# A nanobody against an archaeal single-stranded DNA-binding protein

The surface this binder covers is a patch of strands and adjoining loops on a single-stranded DNA-binding protein from Euryarchaeota, where hydrophobic side chains lie among polar and charged ones. The binder is a nanobody, numbered sequentially along its chain, as is the target. All structures and binding outcomes here are computed, not measured.

Target sequence: MTLQKLSLADCIRNLKEGINDFYVEVEVLNVERRMITSKGNIFVRALIKEGDTIATLVVWSSVKNTKNIEVIERNPARIRIIRPIKPSEWGTKDYNVDIWAHENITKIEEI

Starting nanobody: EVQLVESGGGVVQPGGSLRLSCVASRIDFRRSVMAWYRQTPGNQRDWLATITTSGKTVYADSVKGRFTVSRDNAKNTVYLQMNSLRPEDTALYYCRDFWGNYWGQGTLVTVSS

Modelled complex:
């Protein structure tokens, strides 16, 4: 199965609940220090860009599978985000979050 | 409560310059990613420039080389220096706390001969 590549702008416009079978390639501009919840969930917020589209990516996982977290924390210049997730209403209430990534659904690769 | 207040807009001739300011209150400014946008009537807000917590700057192609974003963390202020202004730069200019998703009310820039 070959996933379609979308632009970052199209990705944000087309994210839906459920499975998003596409990928984007983006520049990483800023990666914040990880945050850890009391239950051990890990969150890393990053600023990403493609062309004139700028967006917030939040990468999150439980403690047992941190491969995406480890990729983003290397401060890569460019990444591929495979099967991004639409942020829930809970995650966007007080924050700008355009794209979520989670270890069980999303794969982040340095490119 | 968070407030972002833009200032420095006005009427200038083509080729002129303006410096916009945005003063932030009640945010952790040193950890904020600050951005400038502009909006013309009937259109969505267009991203122009961003300055990260470390001072790295990134620009939209349409303003690269003409606009410069900077920040003064001691004054909780982000600036937009606009040079070589053109009539198409006429717009309402907004600053944004990108992480907190807060916006100012905007300052109007009019470029006309």
């Amino acid at each position: 199965m070959t996933l379609q590549k979308l632009s970052l702008a199209d990705c944000i416009r087309n994210l839906k609940e459920g499975i998003n079978d596409f990928y984007v390639e983006v520049e990483v501009l800023n990666v914040e220090r990880r945050m850890i919840t009391s239950k051990g969930n890990i969150f890393v917020r990053a600023l990403i860009k493609e062309g004139d589209t700028i967006a917030t990516l939040v990468v999150w996982s439980s403690v047992k599978n941190t491969k995406n977290i480890e990729v983003i924390e290397r401060n890569p210049a460019r990444i591929r985000i495979i099967r991004p997730i639409k942020p829930s209403e809970w995650g966007t209430k007080d924050y700008n979050v355009d794209i979520w990534a989670h270890e069980n659904i999303t794969k982040i690769e340095e490119i | 409560e968070v407030q972002l207040v833009e200032s420095g807009g006005g009427v200038v001739q083509p080729g002129g310059s303006l410096r916009l300011s945005c003063v932030a209150s009640r945010i952790d400014f040193r950890r904020s990613v600050m951005a400038w946008y502009r909006q013309t009537p009937g259109n969505q807000r267009d991203w122009l420039a961003t300055i990260t917590t470390s001072g790295k700057t990134v620009y939209a192609d349409s303003v690269k080389g003409r606009f410069t974003v900077s920040r003064d963390n001691a004054k909780n202020t982000v600036y937009l220096q606009m040079n070589s202004l053109r009539p198409e730069d006429t717009a309402l200019y907004y600053c944004r706390d990108f992480w907190g998703n807060y916006w100012g009310q905007g300052t109007l820039v009019t470029v006309s001969s």

Each candidate is made from the current lead, initially the starting nanobody, and compared with it.

## The binder's CDR3 and CDR2 loops

Does phenylalanine in place of Asn101 strengthen or weaken the complex?

It is predicted to weaken it, so the lead stays. Asn101, in CDR3, rests against the target's Asn96, whereas the phenylalanine candidate cannot be placed reliably on the target. A bulky, nonpolar ring may be hard to fit beside this polar loop residue.

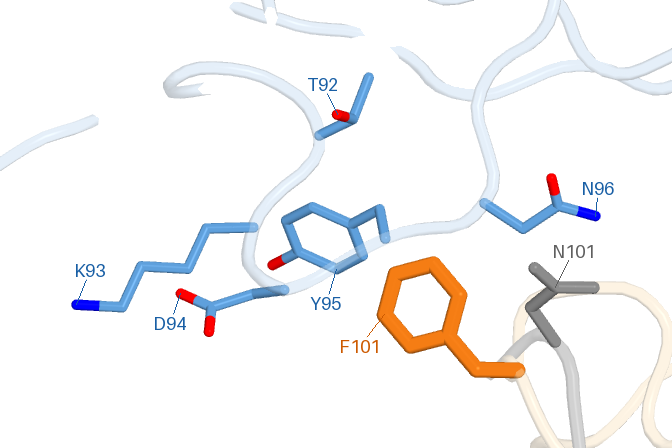
Phenylalanine in place of Asn101, with the target's Thr92 to Asn96; close-ups show the old side chain in gray, the new in orange and target residues in blue. In every panel, a dashed line is a polar contact in that particular model; some don't hold up in repeat predictions, and the text doesn't count them.

What is the expected outcome of tryptophan in place of Tyr59?

Binding is likely comparable, and the change is not kept. Either ring at this CDR2 position only grazes the target's Lys49, so the larger one seems to find nothing more to cover.

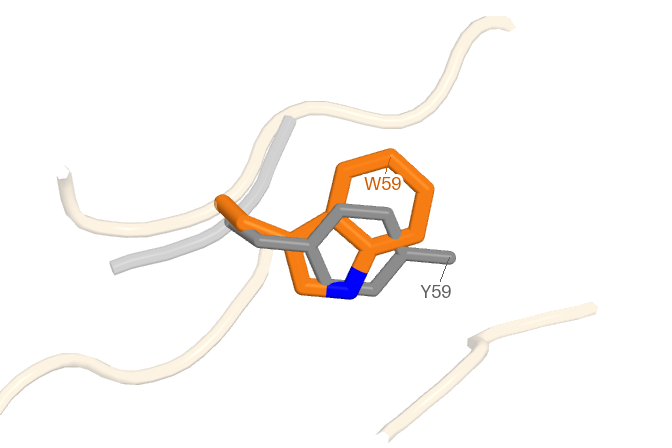
Tryptophan in place of Tyr59, with no target residue near enough to draw.

Is weaker binding predicted with leucine in place of Phe98?

No, better binding is predicted, and this candidate becomes the current lead. Phe98, in CDR3, lies against the target's Leu47, Ile54, Ala55 and Thr56. Leucine retains Leu47, Thr56 and a backbone hydrogen bond to the target's Asn96. Next door, the binder's Trp99 gains contact with the target's Val58 but loses its packing and hydrogen bond with Glu32. Leucine suits a hydrophobic patch, but these contacts do not explain the gain.

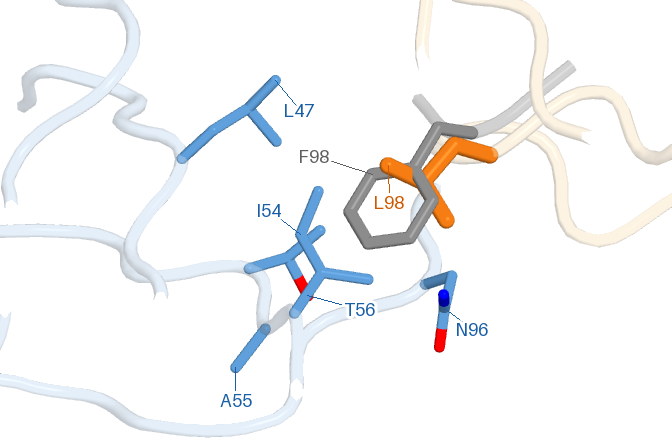
Leucine in place of Phe98, with the target's Leu47, Ile54, Ala55, Thr56 and Asn96.

Does serine in place of Thr53 enhance binding?

No, predicted binding is about the same, and threonine stays. Neither residue at this CDR2 position touches the target consistently, so dropping a methyl group probably matters little.

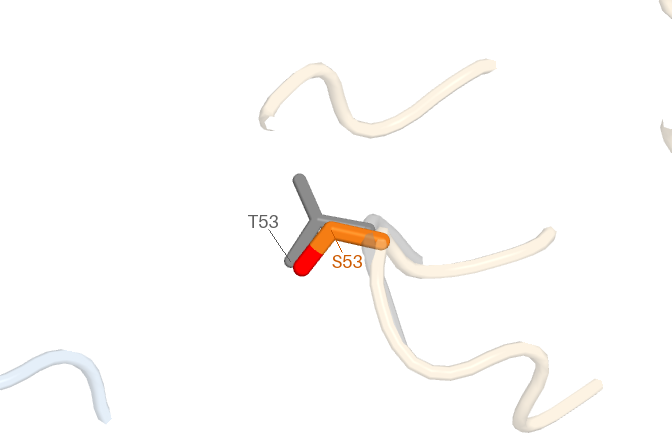
Serine in place of Thr53, with no target residue close enough to show.

## CDR1 and the end of CDR3

Is binding preserved with proline in place of Val33 and glycine in place of Asn101?

It is preserved and improved in the prediction, and both changes enter the current lead. In CDR1, Val33 only brushes the target's Glu32 and Leu47, while proline sets its nonpolar ring against Leu47. Glycine, lacking a side chain, gives up most of the contact with the target's Asn96.

The binder's CDR2 engages differently too: Thr52 now meets the target's Leu29, and Thr53 hydrogen-bonds to Asn30, with both backbone and side-chain interactions. Meanwhile the binder's Thr50, Ala60 and Trp99 lose contact with the target's Ile54, Asp52 and Val58, respectively. A stiffer CDR1 or a more flexible CDR3 might reseat the binder, but neither change can be credited alone.

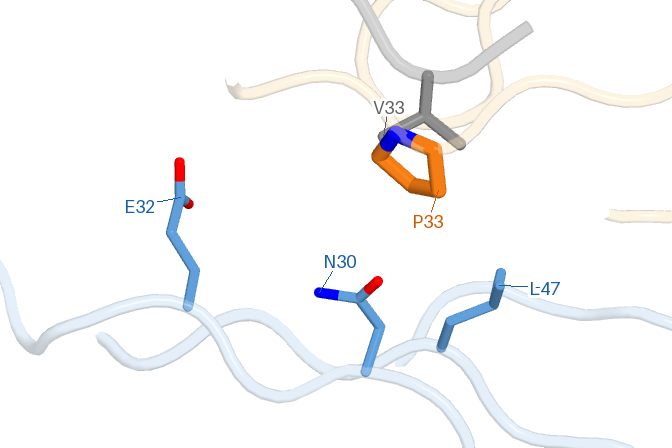
Proline in place of Val33, with the target's Asn30, Glu32 and Leu47.

## CDR3 over the target's Arg45 and Leu47

How does methionine in place of Trp99 fare?

It fares far worse in the prediction and is dropped. In the current lead, Trp99 spreads across the target's Glu32, Arg45, Ala46, Leu47 and Thr56. Methionine keeps Glu32, Arg45 and a backbone-to-backbone hydrogen bond with the target's Asn96, but loses the rest. The binder's Thr53 also loses its backbone hydrogen bond to Asn30. A slender hydrophobic chain apparently cannot replace the broad indole ring.

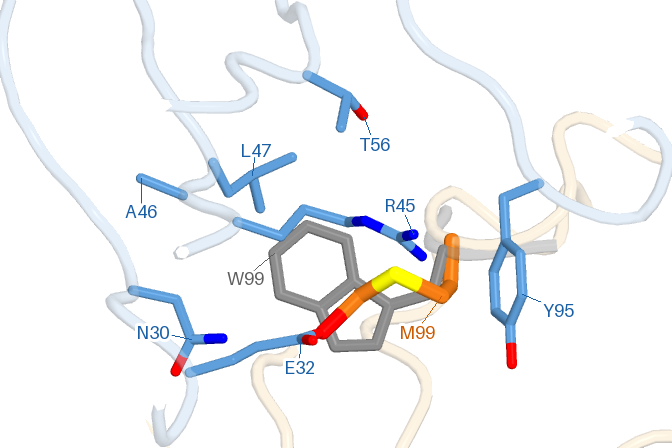
Methionine in place of Trp99, with target residues including Glu32, Arg45, Ala46, Leu47 and Thr56.

Does valine in place of Trp99 strengthen or weaken the complex?

It is predicted to weaken it greatly, and tryptophan stays. No dependable bound arrangement emerges. Valine is hydrophobic but presumably too short to span the target from Glu32 to Thr56 as the indole does.

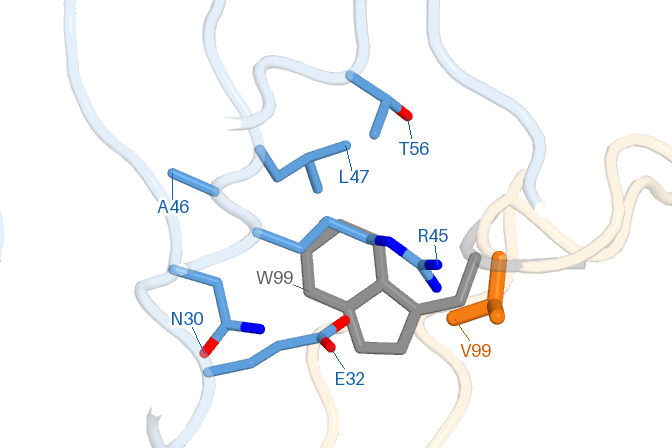
Valine in place of Trp99, with the target's Asn30, Glu32, Arg45, Ala46, Leu47 and Thr56.

What outcome is expected for serine in place of Trp99?

Binding is expected to be severely impaired, so the lead stands. The model cannot settle on a position for this binder either. A small hydroxyl group could in principle pair with the target's Glu32 or Arg45, but would offer little cover for Leu47.

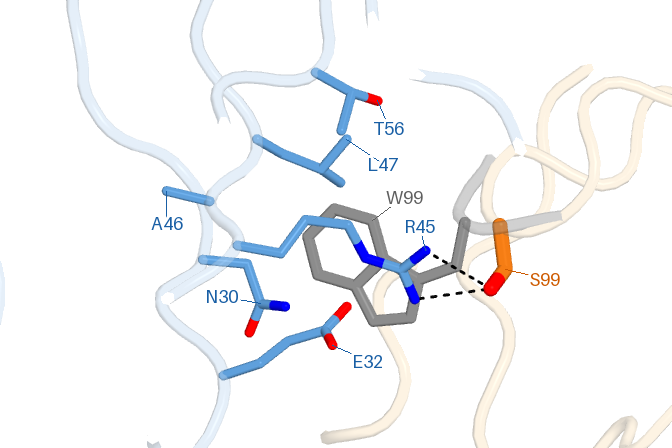
Serine in place of Trp99, beside the target's Asn30, Glu32, Arg45, Ala46, Leu47 and Thr56.

## Around the target's Asn30 and Asn96

Is weaker binding expected with isoleucine in place of Pro33 and histidine in place of Lys56?

Yes, weaker binding is predicted, and neither change is kept. Isoleucine still rests on the target's Leu47, while histidine in CDR2 loses lysine's faint contact with the target's Val28 and Leu29. The binder's Thr52 leaves Leu29 and Thr53 stops hydrogen-bonding to Asn30, as its Thr50 and Trp99 return to the target's Ile54 and Val58. This largely undoes the earlier rearrangement, suggesting that the CDR2 hold on Leu29 and Asn30 matters, though either change could be responsible.

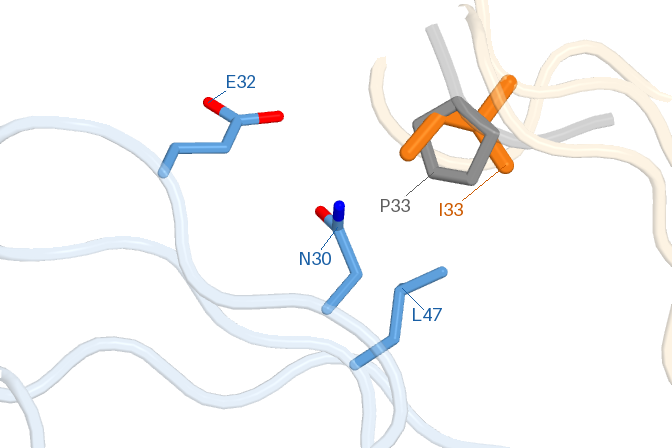
Isoleucine in place of Pro33, with the target's Asn30, Glu32 and Leu47.

Does serine in place of Thr53 enhance binding now that this position meets the target?

No, computed binding is again about the same, and threonine stays. Its hydrogen bonds to the target's Asn30 give way to a glancing contact. Those bonds alone therefore seem not to decide the outcome.

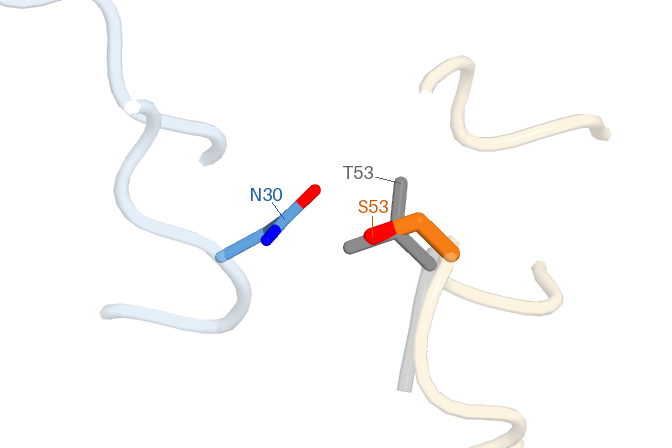
Serine in place of Thr53, with the target's Asn30.

Is binding preserved with tyrosine in place of Leu98?

It is predicted to be preserved and improved, and tyrosine joins the current lead. Like leucine in the previous lead, it lies on the target's Leu47 and Ile54 and keeps the backbone hydrogen bond to Asn96. The gains lie elsewhere, as the binder's Pro33 and Thr53 now press against the target's Asn30. Tyrosine may seat the neighboring loops more snugly. An aromatic ring alone is unlikely to be the reason, since leucine earlier outdoes phenylalanine.

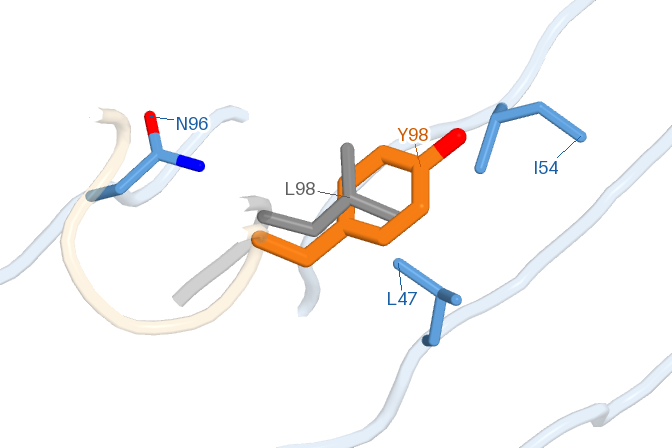
Tyrosine in place of Leu98, with the target's Leu47, Ile54 and Asn96.

How does isoleucine in place of the binder's Arg96 fare?

It fares worse in the prediction, so arginine stays. This CDR3 residue touches the target's Asn96 only lightly, and isoleucine makes no lasting contact. A long polar side chain may suit that neighbor better, but so small a contact hardly explains the loss.

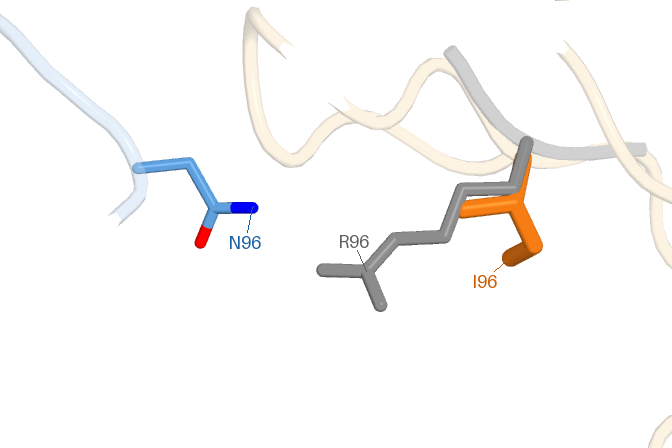
Isoleucine in place of the binder's Arg96, with the target's Asn96.

## The three loops along the target's strands

Do lysine in place of Arg31 and leucine in place of Pro33 strengthen or weaken the complex?

They are predicted to weaken it greatly, and both are discarded. In the lead's CDR1, Arg31 skims the target's Glu32 and Pro33 fits against Asn30 and Leu47; the candidate has no reliable placement. Lysine keeps the positive charge, while leucine adds bulk and frees the backbone. Losing proline is a plausible cause, but the effects cannot be separated.

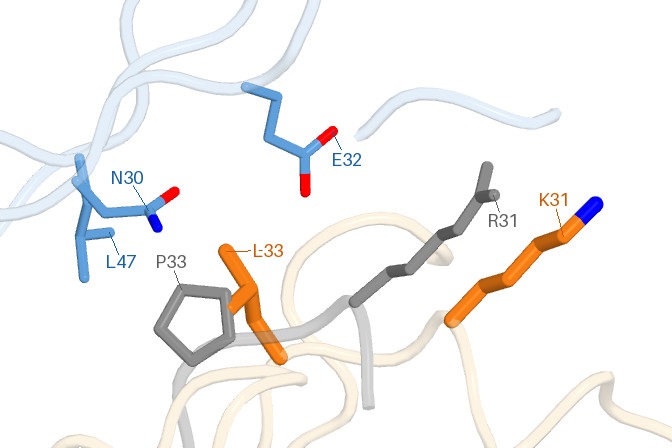
Leucine in place of Pro33 and lysine in place of Arg31, with the target's Asn30, Glu32 and Leu47.

What is the expected outcome of threonine in place of Pro33 and tyrosine in place of Thr52?

Binding is expected to be severely impaired, and the lead is unchanged. The binder's Pro33 and Thr52 together cover the target's Leu29, Asn30 and Leu47, and with both replaced the model finds no convincing complex. Tyrosine may crowd a spot that fits threonine, or CDR1 may lose its shape.

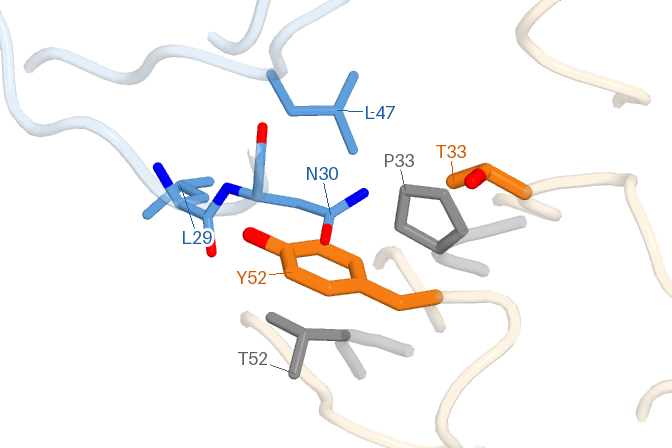
Tyrosine in place of Thr52 and threonine in place of Pro33, with the target's Leu29, Asn30 and Leu47.

Is weaker binding predicted with glycine in place of Trp99?

Yes, far weaker binding is predicted, and tryptophan stays. Glycine keeps a backbone hydrogen bond to the target's Arg45 and makes another with the backbone of its Asn96, but all the indole's packing, which now extends to Asn30, disappears. The binder's Pro33 and Thr53 also loosen from Asn30. Backbone bonds apparently cannot make up for the missing ring.

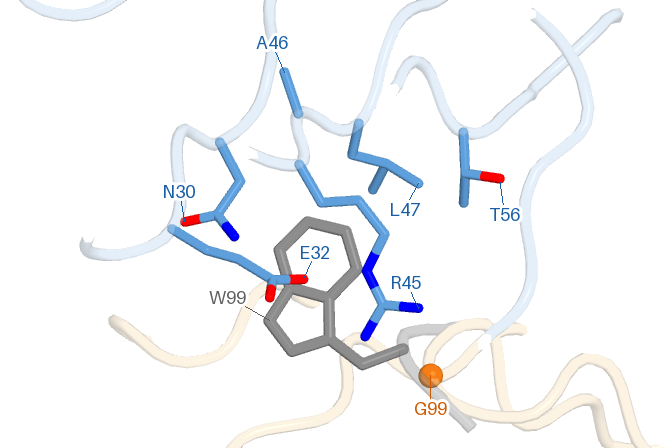
Glycine in place of Trp99, with the target's Asn30, Glu32, Arg45, Ala46, Leu47 and Thr56.

Does lysine in place of Thr57 enhance binding?

No, predicted binding is essentially unaltered, and the change is not kept. Neither residue at this CDR2 position holds a contact with the target, so the added charge seems to find no partner. The binder's Thr53 loses its packing against Asn30, at little apparent cost.

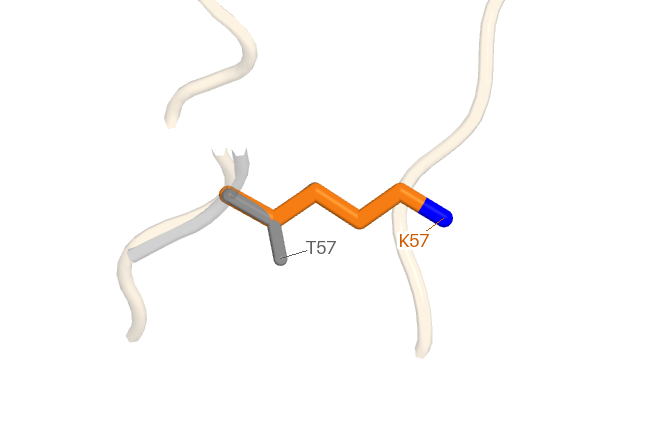
Lysine in place of Thr57, with no target residue within drawing range.

## The whole interface

The best design overall carries proline in place of Val33, tyrosine in place of Phe98 and glycine in place of Asn101. It is predicted to bind far better than the starting nanobody, with a confidently modelled interface.

Final nanobody: EVQLVESGGGVVQPGGSLRLSCVASRIDFRRSPMAWYRQTPGNQRDWLATITTSGKTVYADSVKGRFTVSRDNAKNTVYLQMNSLRPEDTALYYCRDYWGGYWGQGTLVTVSS

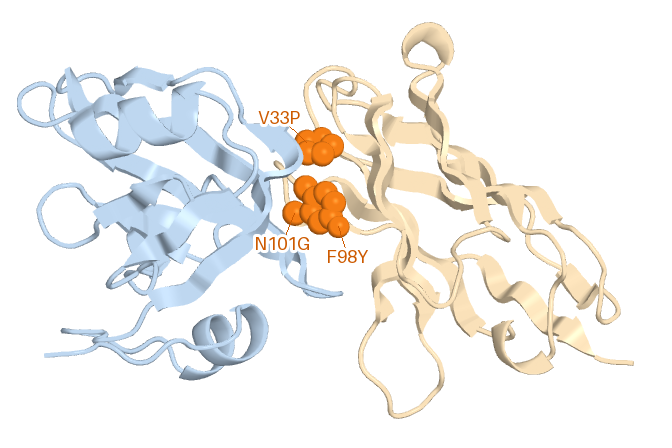
The final complex, with the target in pale blue, the binder in pale orange and side chains that differ from the start as orange spheres.

What does this target want from a binder?

The predictions favor, above all, a broad aromatic side chain at binder position 99, where tryptophan covers the target's Asn30, Glu32, Arg45, Ala46, Leu47 and Thr56. Beside it, they favor tyrosine at 98, over the target's Leu47 and Ile54. Proline at 33 and glycine at 101 are favored as a pair, and every candidate that replaces the proline fares worse, though always alongside another change.

In CDR2, the favored design sets small side chains against the target's Leu29 and Asn30: Thr52, Val58, and Thr53, where serine does about as well. The framework's Trp47, never varied, covers the target's Lys49, Asp52 and Ile54.

The predictions argue against shrinking Trp99, putting phenylalanine at 101 or exchanging the binder's Arg96 for isoleucine, and they show no benefit from the changes tried at 57 and 59, which scarcely reach the target.